# Nanobody edits against a LacI family regulator

The target is a LacI family DNA-binding transcriptional regulator from Woeseia sp., possibly a single domain of the protein. The site consists of helical surfaces and adjoining loops. All structures and effects on binding described here come from computation, not measurement.

Target sequence: MISNSPTSDATLSDVAERAGVSIKTASRVVNNEEHVRPTTRAQVLAAVVALNYRPNEYARYLASRRSSHRP

Starting nanobody: QVQLQESGGGLVQAGGSLRLSCAASGGIFVGMNAAWFRQAPGKAREFAAGINPFGDITDYEDSVKGRFTISRDNAKNTMYLQMNSLKPEDTAVYYCAAGNSLNNYDFRSEDKYDYWGKGTQVTVSS

Backbone model:
């Protein structure tokens, strides 16, 4: 069983629990959906940072860096 | 509702240093992009420095690069701007700003920031 230390094992459920919101609400925030109160959005994003939750967007960012530098 | 308050401004001689602080209250600042903007007398407000929520991506306007350092302390809900080698042209009101970080890697556009401080005056004498 191998775990990657630089990345968090945090899930969206963990984000929701820490932020005090439903999983659906956490999902709406992390997918940048509209119609979420600014205070709720802030609470979820604070949980995202605290848990180092970096899902597909971080992977996309890394992939875009690597494809621009292929020798 | 995040409320932002700058501090640390003042009068300083050219070549000197100041450290600005931006304290957030009444809401959650952690998780937002944050930035410093400045407005010199008679000029439009311009971007100075920006930082992502994790603190590991920063951006600087060319005229301050190498002299200014943006940082944040998420445990204290505070952002900082260390300003070294100050010049008279750095004289301005400095504003901290915070906004949505999701799918937003453009720190420079004012319309990406929802919350703004009232500003702190920095005056650099020759």
């Amino acid at each position: 069983m191998i775990s990657n230390s630089p990345t968090s094992d945090a899930t969206l459920s963990d984000v929701a629990e820490r932020a005090g919101v439903s999983i659906k609400t956490a999902s709406r925030v992390v997918n940048n959906e509209e119609h979420v109160r600014p205070t709720t959005r802030a609470q979820v994003l604070a949980a995202v940072v605290a848990l180092n939750y970096r899902p597909n967007e971080y992977a996309r960012y890394l992939a875009s860096r690597r494809s621009s530098h292929r020798p | 509702q995040v409320q932002l308050q700058e501090s640390g401004g003042g009068l300083v001689q050219a070549g000197g240093s100041l450290r600005l602080s931006c304290a957030a209250s009444g809401g959650i600042f952690v998780g937002m992009n944050a930035a410093w903007f400045r407005q010199a007398p008679g000029k439009a407000r311009e971007f100075a420095a920006g930082i992502n929520p994790f603190g590991d991506i920063t951006d600087y306007e060319d005229s301050v690069k190498g002299r200014f350092t943006i940082s944040r302390d998420n445990a204290k809900n505070t952002m900082y701007l260390q300003m070294n080698s100050l010049k008279p042209e750095d004289t301005a009101v400095y504003y901290c700003a915070a906004g949505n970080s999701l799918n937003n890697y453009d720190f420079r556009s004012e319309d990406k920031y929802d919350y703004w401080g009232k500003g702190t005056q920095v005056t650099v004498s020759s």

Numbering is sequential along each chain, with no antibody scheme. Every edit is in the nanobody, and each mutant is made from and compared with the current lead, the best design so far.

## The three CDR loops

What does P53L+N100Y+S101N+Y105F, in CDR2 and CDR3, do to the starting design?

Result: It is predicted to boost binding and becomes the current lead. The start has no reliable binding pose. Now L53 rests against target V49, Y100 against target R41 and L45, and F105 against target E57, Y58 and Y61, while N101 hydrogen-bonds to target N32. Added nonpolar contact plausibly helps, but no single edit can be credited.

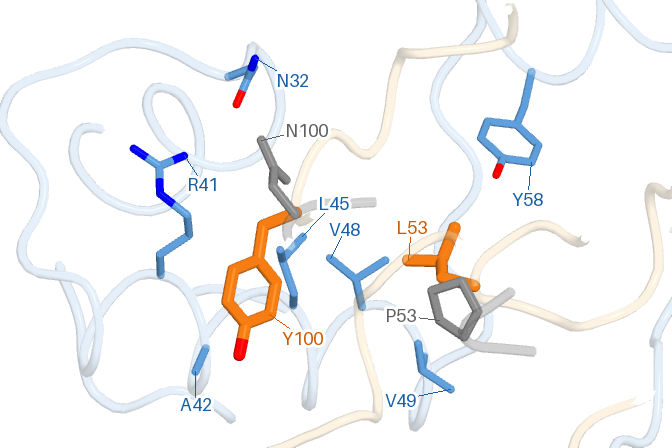
N100Y and P53L near target R41, L45 and V49, with old side chains gray, new ones orange and target residues blue. The close-ups each come from a single predicted structure, whose polar contacts are dashed; the discussion ignores those that don't recur across predictions.

How does V30A+F54L+T58D+N103L, spanning all three loops, fare?

Result: This mutant is predicted to diminish binding. Nanobody A30 loses valine's contacts with target A46 and V49, L54 loses phenylalanine's contact with target N52, and L103 cannot make asparagine's hydrogen bond to the target V30 backbone. D58 gains a backbone hydrogen bond with target R65, and nanobody D56 meets target Y58, but these apparently do not compensate.

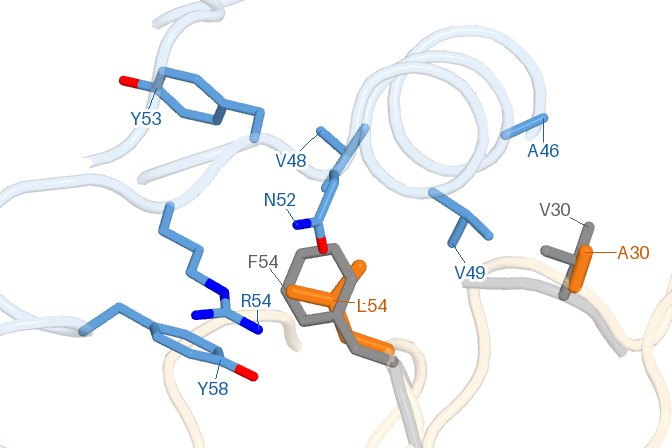
F54L and V30A with target A46, V48, V49, N52 and Y58.

## CDR1 and its neighbors

What follows from G31S in CDR1?

Result: The edit is predicted to impair binding. Nanobody G31 only grazes target L45 and V49, yet with serine the model finds no dependable pose. There may be little room for a side chain, or the loop may need glycine's backbone freedom.

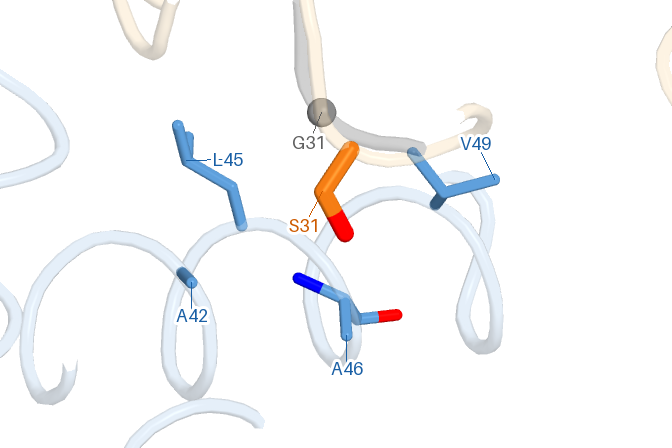
G31S beside target A42, L45, A46 and V49.

What is the effect of V30W+L53T+D56H+F107W, across all three loops?

Result: It is predicted to diminish binding sharply, and the pose becomes uncertain. Tryptophan may crowd the spot where nanobody V30 meets target A46 and V49. Threonine offers target V49 less nonpolar surface than L53 does, and histidine removes the charge pairing D56 with target R54. Nanobody F107 has no stable contact to lose. The individual effects cannot be separated.

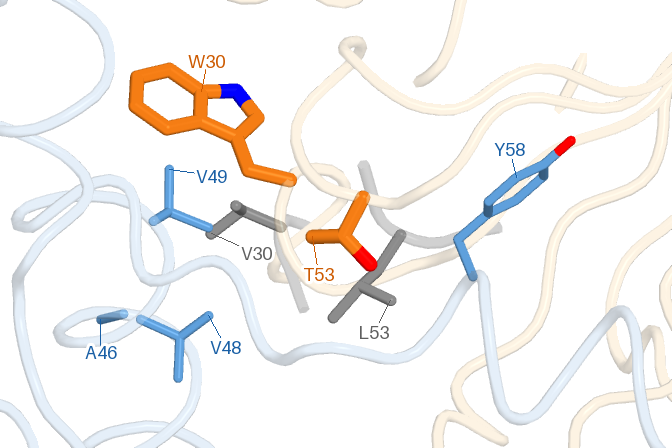
V30W and L53T near target A46, V48, V49 and Y58.

What about G31R in CDR1?

Result: Arginine is predicted to impair binding severely, leaving no trustworthy pose. It puts a long, charged side chain where glycine skims the nonpolar target L45 and V49. Since it does worse than serine, tight space is a reasonable inference.

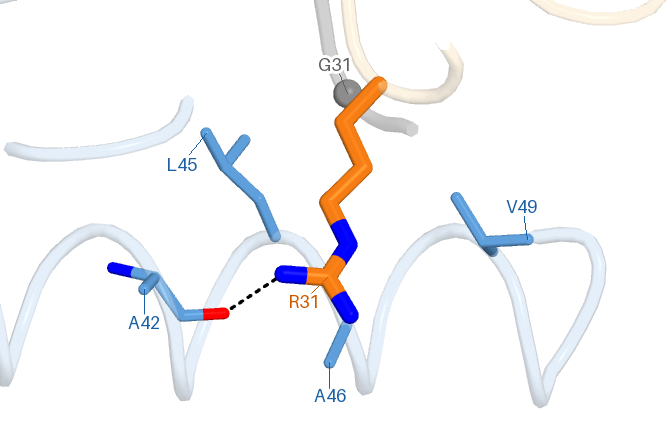
G31R beside target A42, L45, A46 and V49.

## CDR2 and the adjoining CDR3 surface

How does I57P in CDR2 affect the complex?

Result: Proline is predicted to diminish binding. Nanobody I57 lies against target Y58, Y61 and L62, whereas P57 no longer reaches Y61. The compact ring probably covers this hydrophobic patch less well and may also constrain the backbone.

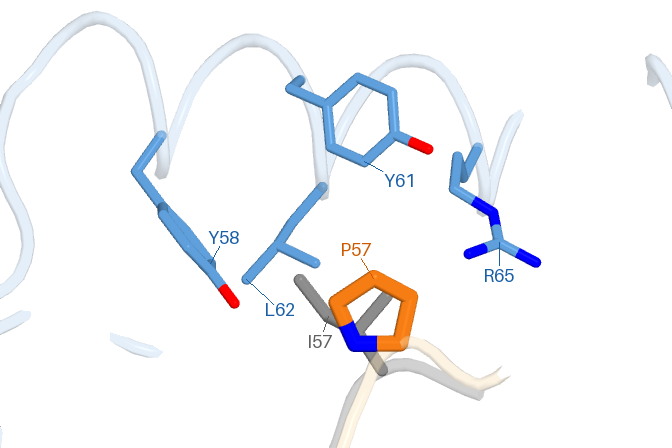
I57P with target Y58, Y61, L62 and R65.

What happens with D56F, next door in CDR2?

Result: This edit is predicted to impair binding. Nanobody D56 forms a salt bridge with target R54, which uncharged phenylalanine cannot make, and the mutant has no well-defined pose. This spot seems to favor a complementary charge over hydrophobic bulk.

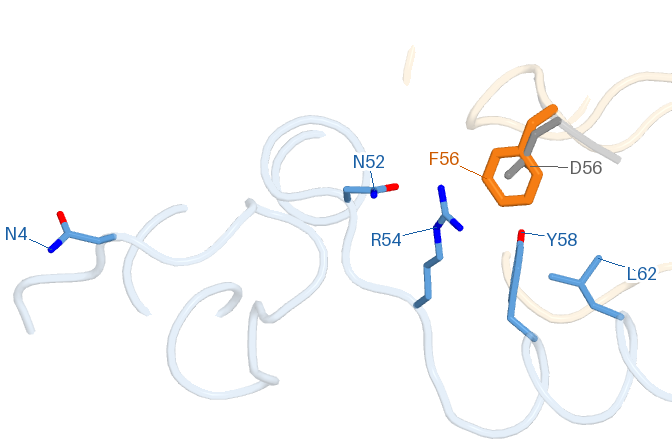
D56F near target N52, R54, Y58 and L62.

How does F105V in CDR3 compare?

Result: Valine is predicted to diminish binding. Nanobody F105 lies against target E57, Y58 and Y61, but V105 holds no lasting contact. The pose shifts, and nanobody V30 leaves target A46, L53 leaves target V49, and N103 loses its hydrogen bond to target V30. The ring probably helps position the whole nanobody.

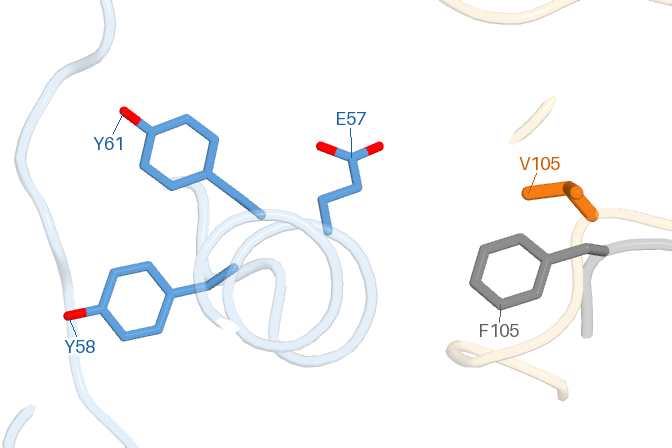
F105V with target E57, Y58 and Y61.

What comes of F54L+I57M+N103P+F105S, in CDR2 and CDR3?

Result: The combination is predicted to impair binding greatly, and no convincing pose remains. It removes the F54 ring from target V48, V49, N52, R54 and Y58, and the F105 ring from the target tyrosines. It also replaces branched I57 with a flexible chain and removes the N103 hydrogen bond. Any of these could contribute.

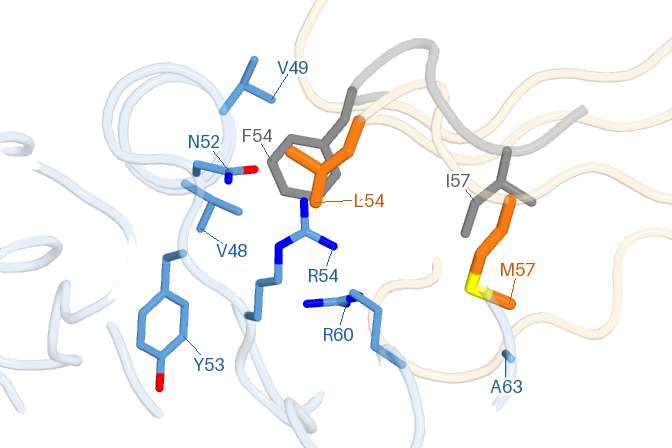
F54L and I57M near target V48, V49, N52 and R54.

What does L53F do in CDR2?

Result: It is predicted to diminish binding. Nanobody L53 sits on target V49, but with phenylalanine the placement is uncertain. Both side chains are hydrophobic, so the wider, rigid ring may simply fit less well.

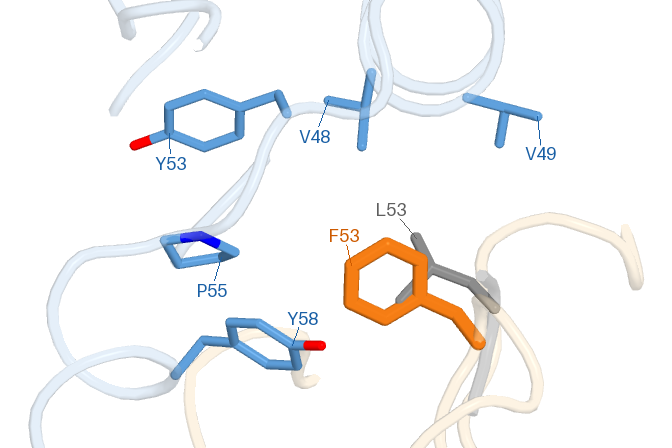
L53F near target V48, V49, P55 and Y58.

## CDR3 and the surrounding contacts

How does D56E+Y100W+L102N+F105W, in CDR2 and CDR3, turn out?

Result: This mutant is predicted to impair binding heavily and lacks a reliable pose. Polar asparagine replaces L102, which nestles among target V30, L45, V48, P55 and Y58. Glutamate lengthens the salt-bridge partner of target R54, and tryptophans enlarge the rings at nanobody positions 100 and 105. The loss cannot be assigned to one edit.

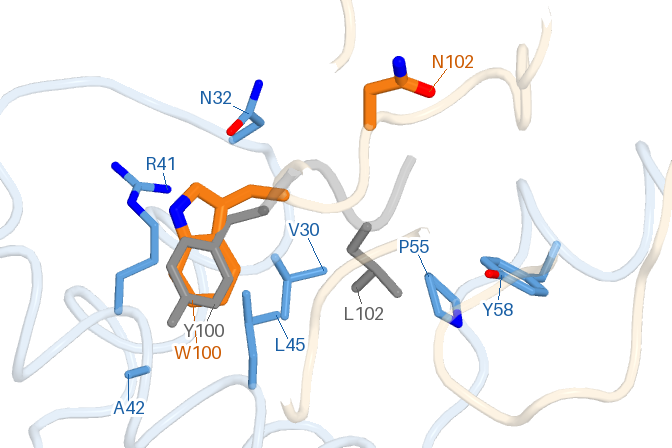
L102N and Y100W, overlaid on the earlier design's pose, with target V30, R41, L45, P55 and Y58.

What about L102I in CDR3?

Result: The edit is predicted to leave binding roughly unchanged, and the current lead keeps leucine. I102 retains target V30 and P55 but loses L45, V48 and Y58, while nanobody D56 gains a hydrogen bond to target Y58. That bond may offset the loss, or the retained contacts may be the important ones.

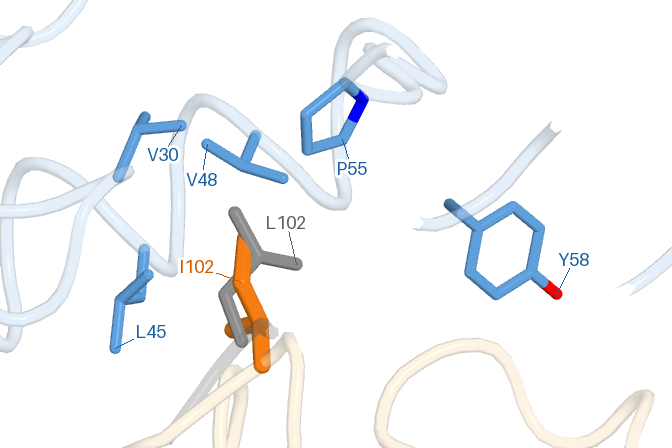
L102I with target V30, L45, V48, P55 and Y58.

What follows from F54P+G55T+L102S+F107P, in CDR2 and CDR3?

Result: Together they are predicted to diminish binding drastically, with no credible pose. Nanobody F54 and L102 both lose broad hydrophobic side chains, a likely cause. G55 only brushes target I2 and F107 makes no stable contact, but replacing them could alter loop shape.

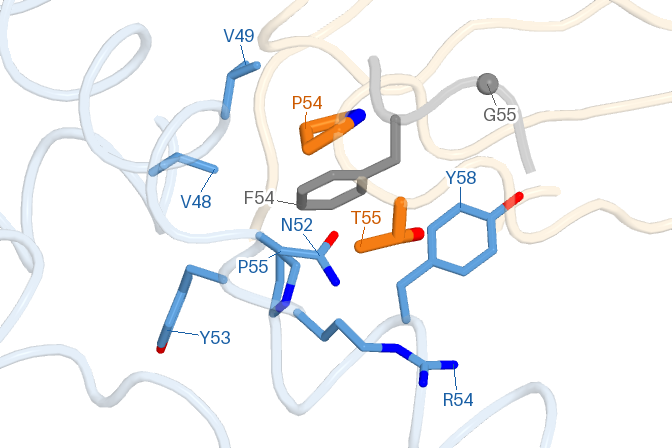
F54P and G55T near target V48, V49, N52, R54 and Y58.

How does N103M in CDR3 fare?

Result: Methionine is predicted to improve binding, and this mutant becomes the current lead. Nanobody N103 hydrogen-bonds to the target V30 backbone and touches target E57. M103 gives up that bond but lies along target P55, E57 and Y58, while nanobody F105 loses contact with E57. The wider nonpolar contact appears to outweigh the hydrogen bond.

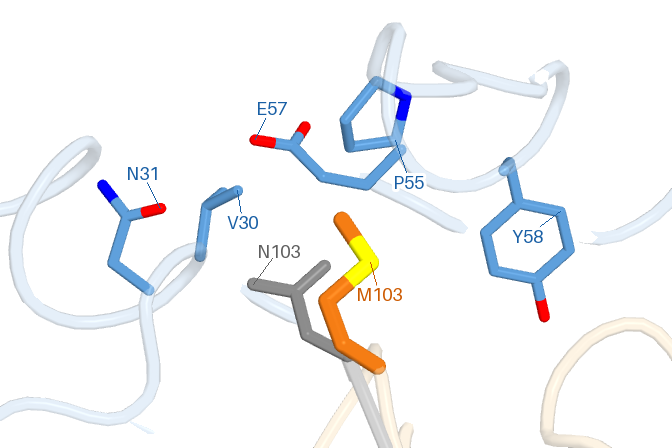
N103M with target V30, P55, E57 and Y58.

And what does F105M do in the same loop?

Result: It is predicted to impair binding. Like phenylalanine, M105 touches target Y58 and Y61, and it adds backbone hydrogen bonds with target Y61 and R65. The contacts alone do not explain the loss, though a rigid ring may suit the tyrosines better than a flexible chain.

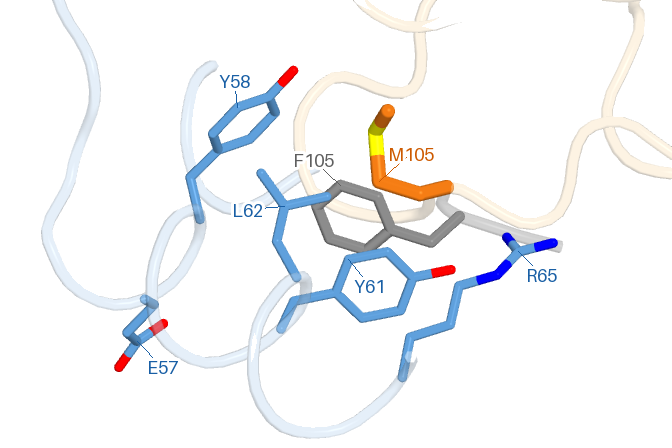
F105M with target Y58, Y61, L62 and R65.

What is the effect of Y100W alone in CDR3?

Result: This edit is predicted to boost binding and joins the current lead. Nanobody Y100 by now covers target R41, A42 and L45, and the larger ring of W100 also reaches target P38, although nanobody L102 loses target V48. Broader coverage of this helix is the likely benefit. The earlier mutant containing Y100W probably suffers from its other edits.

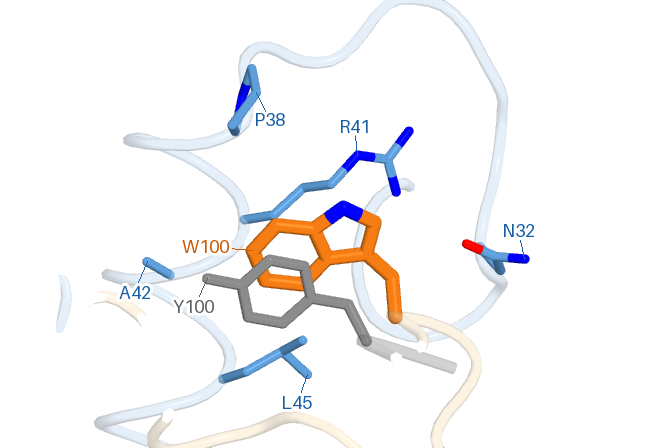
Y100W with target P38, R41, A42 and L45.

How does Y115W, at the end of CDR3, compare?

Result: It is predicted to diminish binding steeply, so tyrosine stays. Nanobody Y115 just skims target P38, whereas W115 makes no stable contact and nanobody W100 loses target A42. These small changes hardly explain so large an effect, though the extra bulk may disturb CDR3.

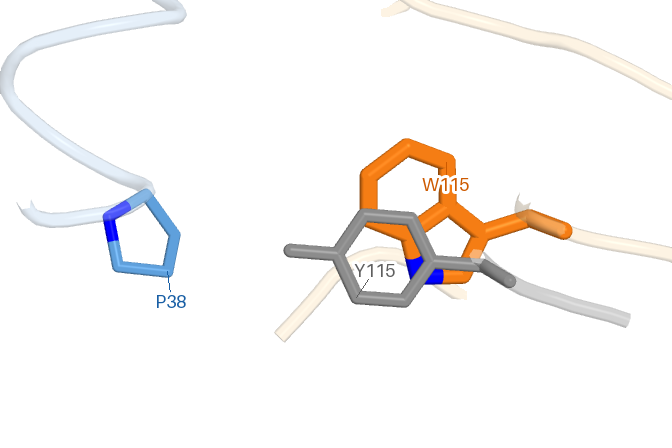
Y115W near target P38.

## The whole interface

The best design overall carries P53L+N100W+S101N+N103M+Y105F. It is predicted to improve binding greatly over the start, with moderate confidence in the modelled interface.

Final nanobody: QVQLQESGGGLVQAGGSLRLSCAASGGIFVGMNAAWFRQAPGKAREFAAGINLFGDITDYEDSVKGRFTISRDNAKNTMYLQMNSLKPEDTAVYYCAAGWNLMNFDFRSEDKYDYWGKGTQVTVSS

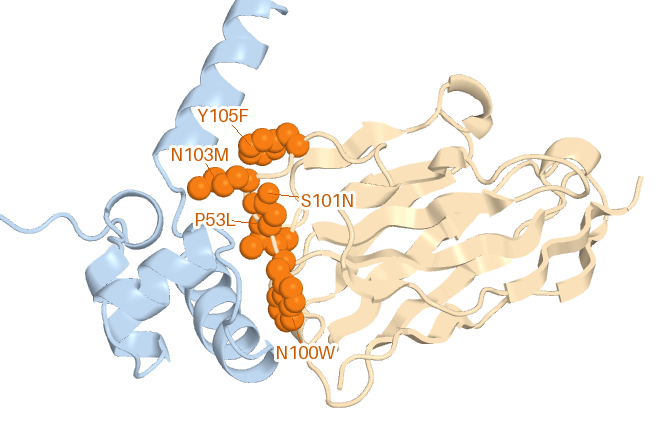
The final complex, with the target pale blue, the nanobody pale orange and side chains that differ from the start as orange spheres.

The predictions favor a largely hydrophobic binding surface with well-fitted side chains. Nanobody W100 supplies a broad ring for target P38, R41, A42 and L45. Around target V49, the models favor aliphatic nanobody V30 and L53 beside aromatic F54, although V30 and F54 are changed only in combinations. The target Y58 and Y61 patch suits branched I57 and aromatic F105. Near target P55, leucine or isoleucine serves at nanobody position 102, and methionine at 103. The clearest polar preference is an acidic nanobody D56 opposite target R54.

The predictions argue against adding a side chain at nanobody G31, removing the charge at D56, putting proline at 57, trading the F105 ring for an aliphatic chain, or enlarging L53 or Y115. Extra bulk is favored where it reaches more target surface, as at nanobody positions 100 and 103.